# Fitting a minibinder to a DSBA-like thioredoxin domain

An exposed β-strand, nonpolar helix faces and scattered charges make different chemical demands, and a binder at this site had to meet them with one chain. The target was a DSBA-like thioredoxin domain-containing protein from leotiomyceta, and the binder had 77 residues.

Target sequence: MAPYESLISFTLDFTCPWTYLGKKRLEKALSQYQQQHPPSPDSTVVFTLTFLPYQLQPAFPADEERDRRSWLSELHHGGSEEATAAFAEKMAALGAEDGIAFKSLSDGVVANTLEAHRVLHCLQEPKSARGEGAVEPSKFVDSVYASYFENGCSPSSR

Starting binder: NKLRKKTRKIFKKILASPEPKVPPPDADSDSDEEEMDPLLSFIRVEPKDPDDPEAVKAAQEALFEIFVLMTASLVNQ

Modelled complex:
């Protein structure tokens, strides 16, 4: 009489604002779903959330930091500062709906995200989850998102 | 209603696309009306027993309801 077990995989990069928004919404939706379908002998699904790595720029040099404005303008908005500003405005509005203050989309630094993904992978291993001072994977993801999008920090620094 | 129908359309597309898609920062804002929502394209589900058709059905139906909740952008409190 056990409910079905399912794994939700959430594929992210720490420099992608869409995945930050998506994470906030997914967590709210999971909480709402569970309230509407409380665990019981008749409950049909139990979810486990896992995070999968993705790098928007896998070839980003490991020891390089770039200015975000240059990075966004050159690599994602065709060199247009107007398009970069419009994107930042749009994301600020979407973030406000979900309690995210996108203060540093185009200001601050960007860097290779591989090491942050390696930490997240280790935090999701059963052995590392038992380590002293281990942080929950979801809290680690939130802390890097906040550091990057709200405080302008490199994704490798925190 | 209209929200659920739109969400079903997106959900069917996601089920047909096994590779998750992480949108770049410059993702086309027009895509939210067509096939793939940039807030949903990186989320997948896998039942523990993928050879059990009832487990697959249950996982997919539950994920669909979660997607409906996610696309209700002004979620009632």
């Amino acid at each position: 009489m056990a409910p079905y077990e399912s794994l939700i995989s959430f594929t992210l990069d720490f420099t992608c604002p869409w995945t930050y928004l998506g994470k906030k919404r997914l967590e709210k939706a999971l909480s709402q779903y569970q309230q509407q379908h409380p665990p019981s002998p008749d409950s049909t699904v139990v979810f486990t959330l896992t995070f999968l790595p993705y790098q928007l720029q896998p070839a980003f040099p490991a020891d390089e930091e770039r200015d975000r404005r240059s990075w966004l303008s050159e690599l994602h908005h065709g060199g247009s500062e107007e398009a970069t500003a419009a994107f930042a405005e749009k994301m600020a509005a979407l973030g406000a709906e979900d309690g995210i203050a996108f203060k540093s989309l185009s200001d601050g630094v960007v860097a290779n995200t591989l090491e942050a993904h390696r930490v997240l992978h280790c935090l999701q291993e059963p052995k590392s989850a038992r380590g002293e001072g281990a942080v929950e994977p979801s809290k680690f993801v939130d802390s890097v998102y906040a550091s990057y999008f709200e405080n302008g920090c490199s994704p490798s620094s925190r | 209603n209209k929200l659920r129908k739109k969400t079903r359309k997106i959900f069917k597309k996601i089920l047909a696309s096994p590779e998750p898609k992480v949108p770049p920062p410059d993702a086309d804002s027009d895509s939210d009306e067509e096939e793939m929502d940039p807030l949903l394209s990186f989320i997948r589900v896998e039942p523990k027993d993928p050879d059990d058709p009832e487990a697959v059905k249950a996982a997919q139906e539950a994920l669909f309801e979660i997607f409906v909740l996610m696309t209700a952008s002004l979620v009632n409190q």

All structures were computed, and the rankings reflect predictions rather than measured affinities. Each step edited the baseline, meaning the best binder so far.

## The strand and the preceding segments

Step 1 made P23N/R44K/E46P. Binder Pro23 had rested on target Cys16 and Trp18, while Arg44 and Glu46 formed backbone hydrogen bonds with target Ser9 and Leu7. The design ranked far lower. Lys44 kept its bond, but Pro46, lacking an amide hydrogen, only leaned on Leu7, and Asn23 found no steady partner. Either loss could have contributed.

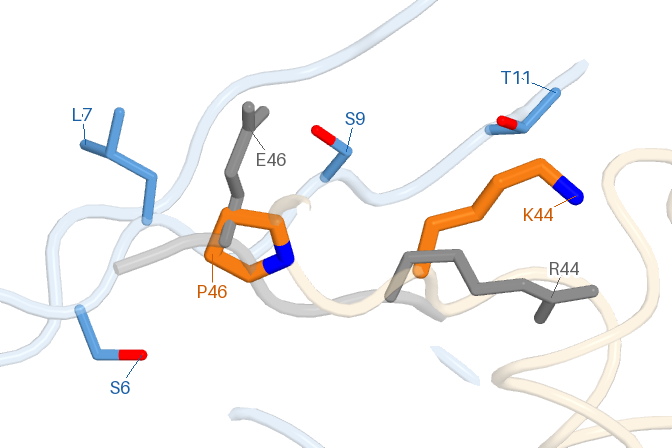
R44K/E46P beside target Leu7 and Ser9, with old side chains gray, new ones orange and target residues blue. Dashes in these pictures mark polar contacts in a single prediction; some don't hold up in repeat predictions, and the text doesn't count them.

Step 2, K48R, replaced a lysine joined to target Glu5 by a backbone hydrogen bond and a salt bridge. The ranking was essentially unchanged. Arginine reproduced both interactions, but the baseline kept lysine.

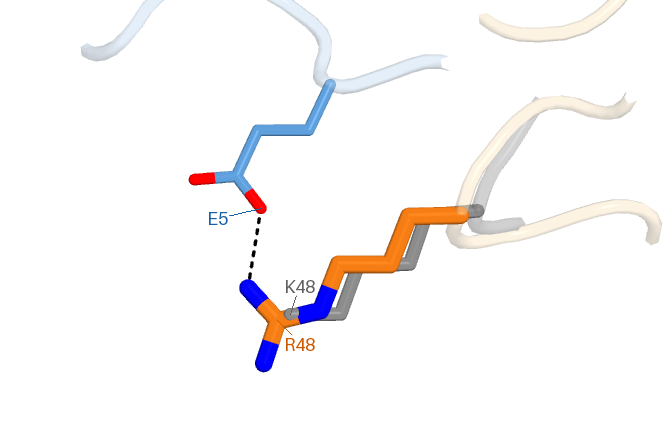
K48R with target Glu5.

In step 3, P38R altered a helical proline lying against target Trp18. This was a better predicted binder and became the baseline. Arg38 kept the contact despite approaching the like-charged target Lys90, and binder Ala27 gained a hydrogen bond from its backbone to Trp18. Removing proline may have let this segment settle differently.

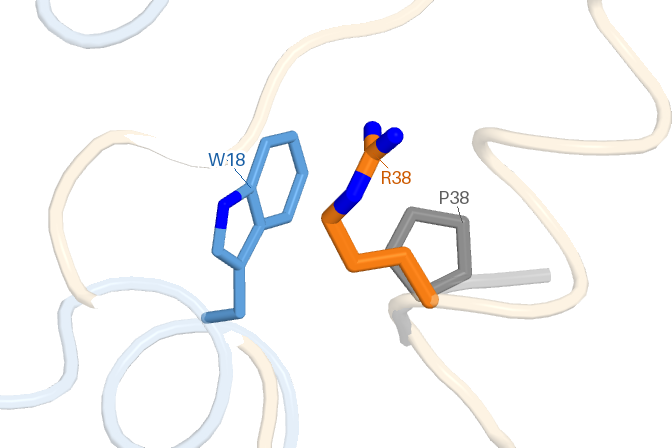
P38R with target Trp18.

## The long helix and its neighbours

Step 4 introduced A55G/A58G/L74K. Both alanines had touched target Tyr4, whereas Leu74 only grazed target Arg25 and Leu94. A much weaker binder was expected. The glycines largely lost Tyr4, and Lys74 formed a salt bridge with target Glu97 but sat near Arg25. Repulsion and a more flexible helix were both plausible costs.

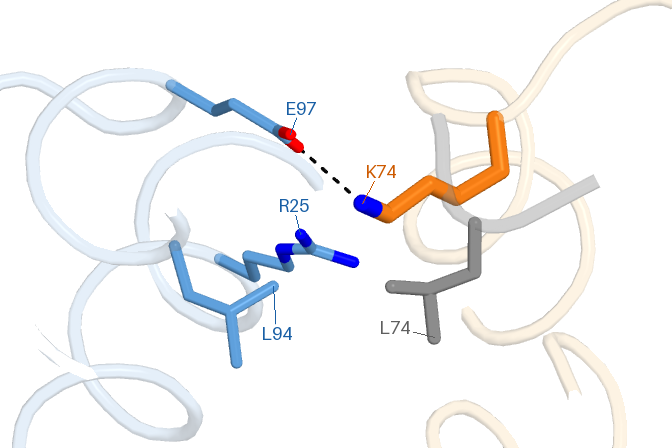
L74K among target Arg25, Leu94 and Glu97.

Step 5 applied P25Q/D26Q/M70K. Binder Pro25 had nestled among target Leu56, Trp71, Leu72 and Leu75; Asp26 had hydrogen-bonded to target His76; and Met70 had covered target Gly22, Arg25 and Leu26. The result ranked much worse. The binder shifted, Gln25 left its hydrophobic cluster, Gln26 lost the hydrogen bond, and Lys70 faced Arg25. Polar groups probably suited the two nonpolar sites poorly.

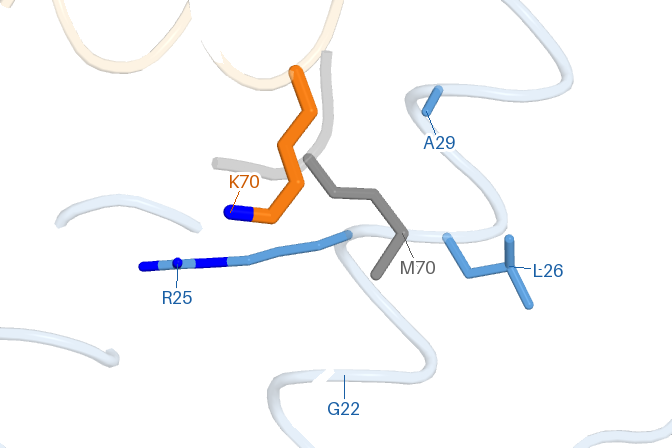
M70K near target Gly22, Arg25 and Leu26.

In step 6, I43Y/R44I/A55H changed the binder's contacts with target Phe10 and Leu26 (Ile43), Ser9 (Arg44) and Tyr4 (Ala55). It was a far poorer predicted binder. Ile44 retained the strand bond, and Tyr43 and His55 added hydrogen bonds to the target backbone. However, binder Val22 and Pro23 lost target Cys16, so the larger rings may have displaced the loop indirectly.

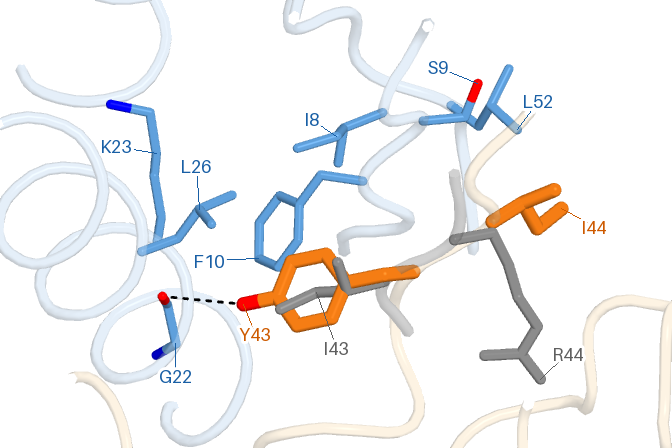
I43Y/R44I beside target Ser9, Phe10, Gly22 and Leu26.

## The loop and the strand's surroundings

Step 7, D26G, removed the side chain that hydrogen-bonded to target His76. The design ranked about level and was not retained. Gly26 bonded through its backbone to target His77, suggesting that the aspartate was dispensable.

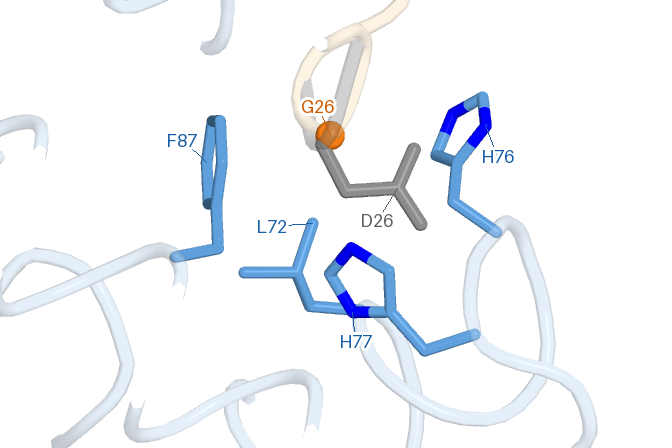
D26G near target His76 and His77.

Step 8 combined P24M/V45I/A59S. Binder Val45 had touched target Phe47, while Pro24 and Ala59 made only marginal contact. No clear change in rank followed, and the baseline stood. Met24 reached target Leu75, Ile45 added target Ser6 and Ile8, and Ser59 hydrogen-bonded to Ser6, all without evident net benefit.

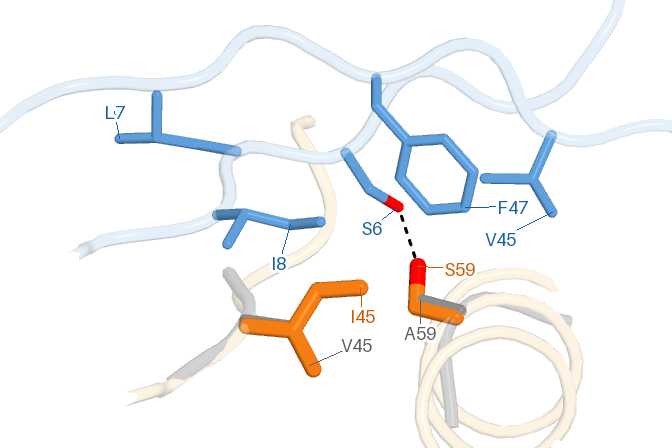
V45I/A59S near target Ser6, Ile8 and Phe47.

Step 9 repeated K48R at the lysine paired with target Glu5. Again the ranking scarcely moved, and lysine stayed. Either cation appeared able to supply the salt bridge.

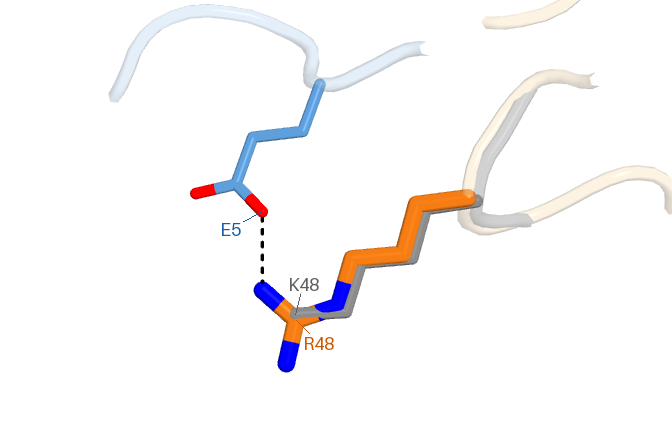
K48R beside target Glu5.

Step 10 made R44N/E54R/A58S, where Arg44 had paired with target Ser9, Glu54 had brushed target Tyr4, and Ala58 had rested on it. The design ranked far lower. These contacts persisted, leaving no local explanation, although binder Pro20 lost target Thr11 and binder Val22 lost target Cys16 and Leu56.

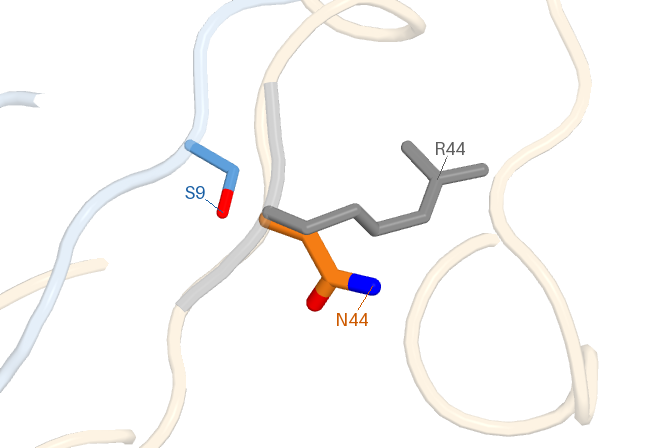
R44N with target Ser9.

## The surfaces around target Cys16 and Trp18

In step 11, L39E replaced a leucine lying across target Leu21 and Arg25. The variant was expected to be a weaker binder. Glu39 formed a salt bridge with Arg25 but lost Leu21, and the ion pair apparently did not repay the lost nonpolar contact.

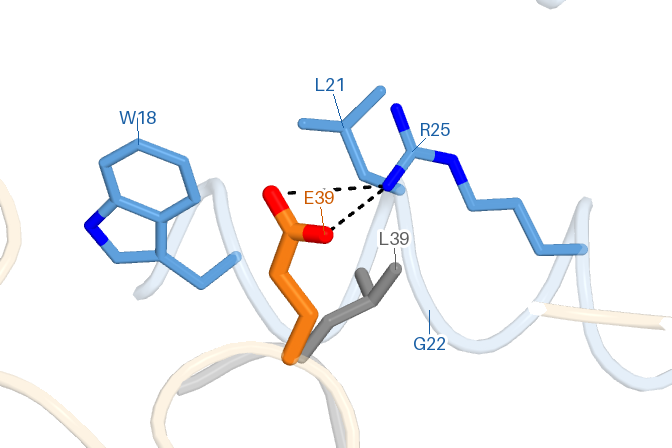
L39E near target Leu21 and Arg25.

Step 12 introduced V22M/L39Y/L69I. Val22 had fitted among target Thr11, Cys16, Tyr54 and Leu56, Leu39 against target Leu21 and Arg25, and Leu69 against target Ala29 and Tyr33. It ranked much worse. Tyr39 and Ile69 extended their contacts, but Met22 kept only Tyr54, and binder Pro23 lost target Cys16 and Trp18. Methionine may have been too long, though its effect was not isolated.

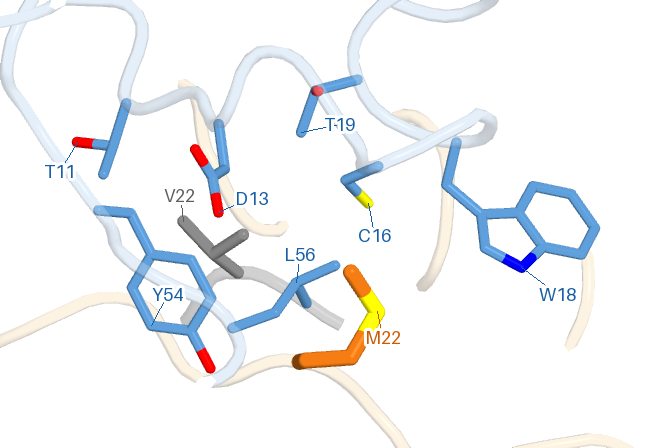
V22M among target Thr11, Cys16, Tyr54 and Leu56.

Step 13, P23I, exchanged the proline on target Cys16 and Trp18. A poorer predicted binder resulted. Ile23 lost both partners, as asparagine had, and binder Pro25 lost target Trp71 and Leu72. Proline's ring probably shaped the loop in a way that hydrophobicity alone could not.

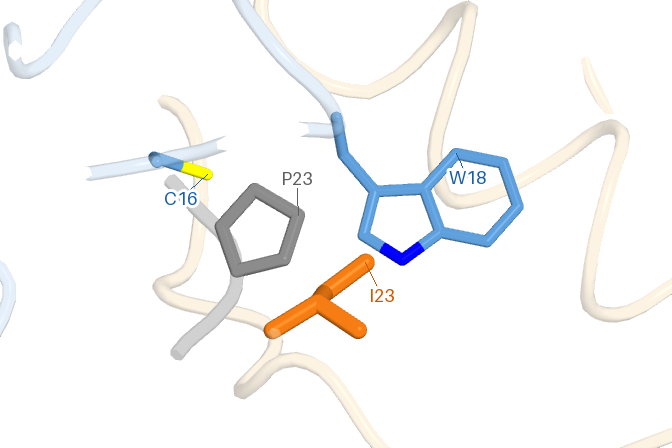
P23I with target Cys16 and Trp18.

## The strand and the segments leading into it

Step 14, E46Q, neutralized the residue whose backbone paired with target Leu7. It ranked about the same and was not carried forward. The bond survived, so the charge seemed to matter little.

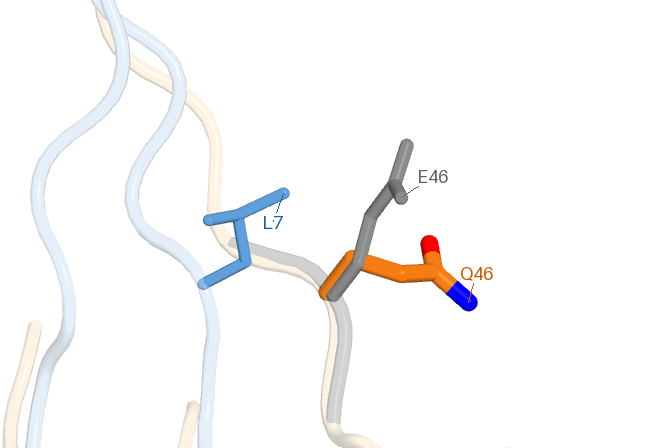
E46Q with target Leu7.

Step 15 applied S29A/F42P/L69I. Ser29 had bonded through its backbone to target Lys90, and Leu69 had touched target Ala29 and Tyr33. Phe42 had contacted target Phe10, Thr11, Trp18, Thr19 and Gly22, with a backbone bond to Thr11. The design ranked higher and became the baseline. Binder Ala29 added target Trp18, Ile69 added target Gln32, and Pro42 kept just Phe10 and Thr11, including the bond. Proline may have stiffened the entry to the strand, but no edit could be credited individually.

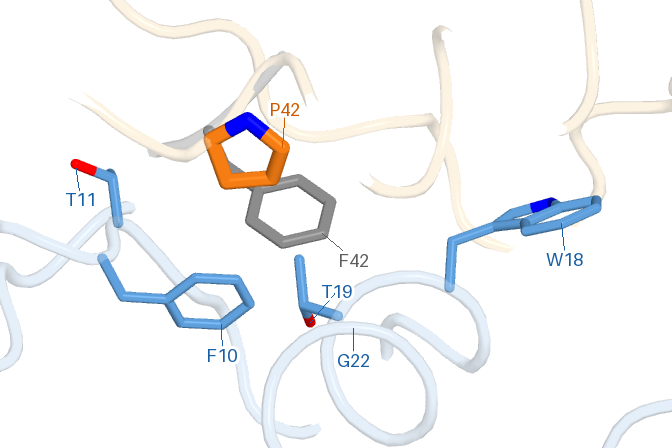
F42P near target Phe10, Thr11 and Trp18.

Step 16 returned to L39E, with the leucine now touching target Trp18, Leu21 and Arg25. This design ranked worse. Glu39 again paired with Arg25 at the expense of the nonpolar partners, supporting the earlier inference.

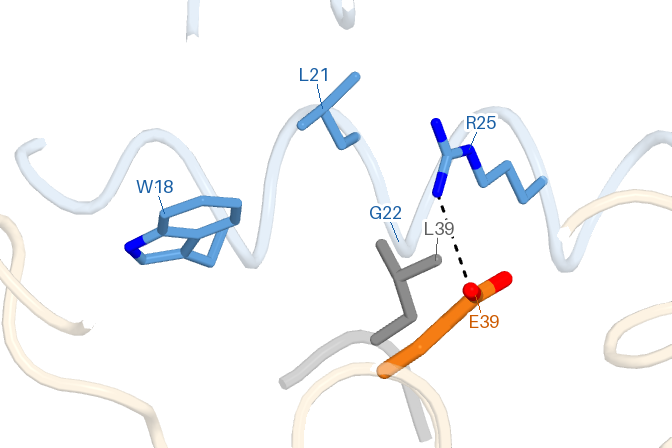
L39E beside target Trp18, Leu21 and Arg25.

In step 17, R38N/E46T/I69L altered residues contacting target Trp18, Leu7 and the Ala29/Gln32/Tyr33 patch, respectively. The ranking held roughly steady, and the baseline remained. Asn38 and Thr46 preserved their contacts, while Leu69 lost Gln32. Neither arginine's charge nor isoleucine's branching appeared essential, although the edits could have offset one another.

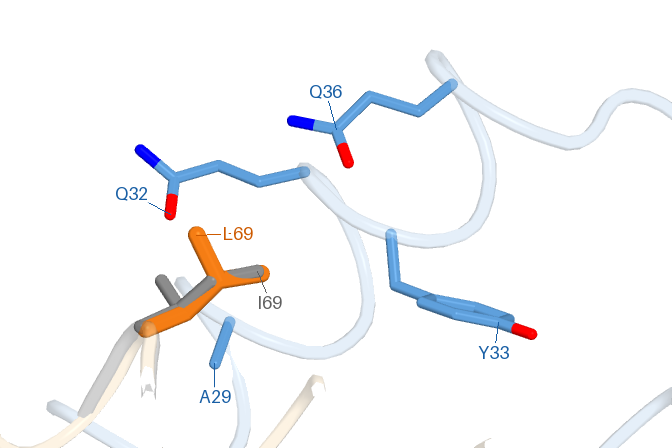
I69L near target Ala29, Gln32 and Tyr33.

Step 18 made V22L/R44Q/K48T. Val22 had sat among target Thr11, Leu12, Cys16, Tyr54 and Leu56, Arg44 had paired with target Ser9, and Lys48 with target Glu5. The outcome was a poorer predicted binder. The strand bonds survived, but Thr48 gave up the salt bridge, and Leu22 gained target Thr19 while losing Thr11, Cys16 and Leu56. Either change might have been costly.

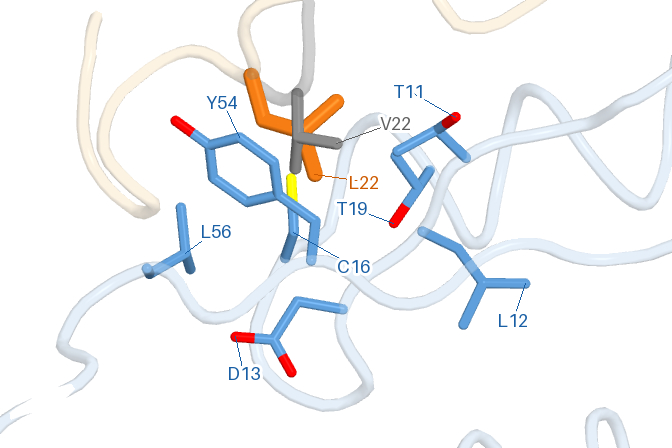
V22L among target Thr11, Cys16, Thr19 and Leu56.

## What the site favored

The best design came from step 15, carried S29A/P38R/F42P/L69I, and ranked far above the start, with a confidently predicted interface.

Final binder: NKLRKKTRKIFKKILASPEPKVPPPDADADSDEEEMDRLLSPIRVEPKDPDDPEAVKAAQEALFEIFVIMTASLVNQ

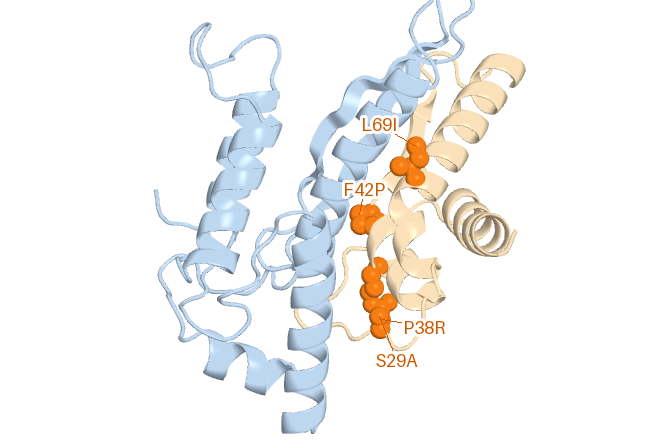
The final complex, with the target pale blue, the binder pale orange and side chains differing from the start as orange spheres.

The predictions favored a binder strand whose positions 42, 44, 46 and 48 paired with the backbone of target Thr11, Ser9, Leu7 and Glu5. Position 46 tolerated glutamine, and 48 accepted either lysine or arginine. Proline fitted at 42, but at 46 it broke the pairing. Every replacement of Arg44 occurred in a lower-ranked combination, leaving its side chain's role unresolved.

In the loop, the models favored compact Val22 and Pro23 against target Cys16, and Pro25 against target Leu56 and Trp71. Binder position 22 lost Cys16 in all the steepest declines. Position 39 was better served by leucine than by glutamate beside target Leu21 and Arg25, and arginine outranked proline at 38.

The long helix of the best model presented alanines 55 and 58 to target Tyr4, and nonpolar residues 62, 66, 69 and 70 to the surface formed by target Leu26, Leu30, Tyr33 and Phe47. Less certainly, because the edits were combined, the predictions argued against glycines in this helix, lysines facing target Arg25 and larger residues at binder position 22. Overall, they favored preserving backbone pairing and close nonpolar fit over trading either for additional polar contacts.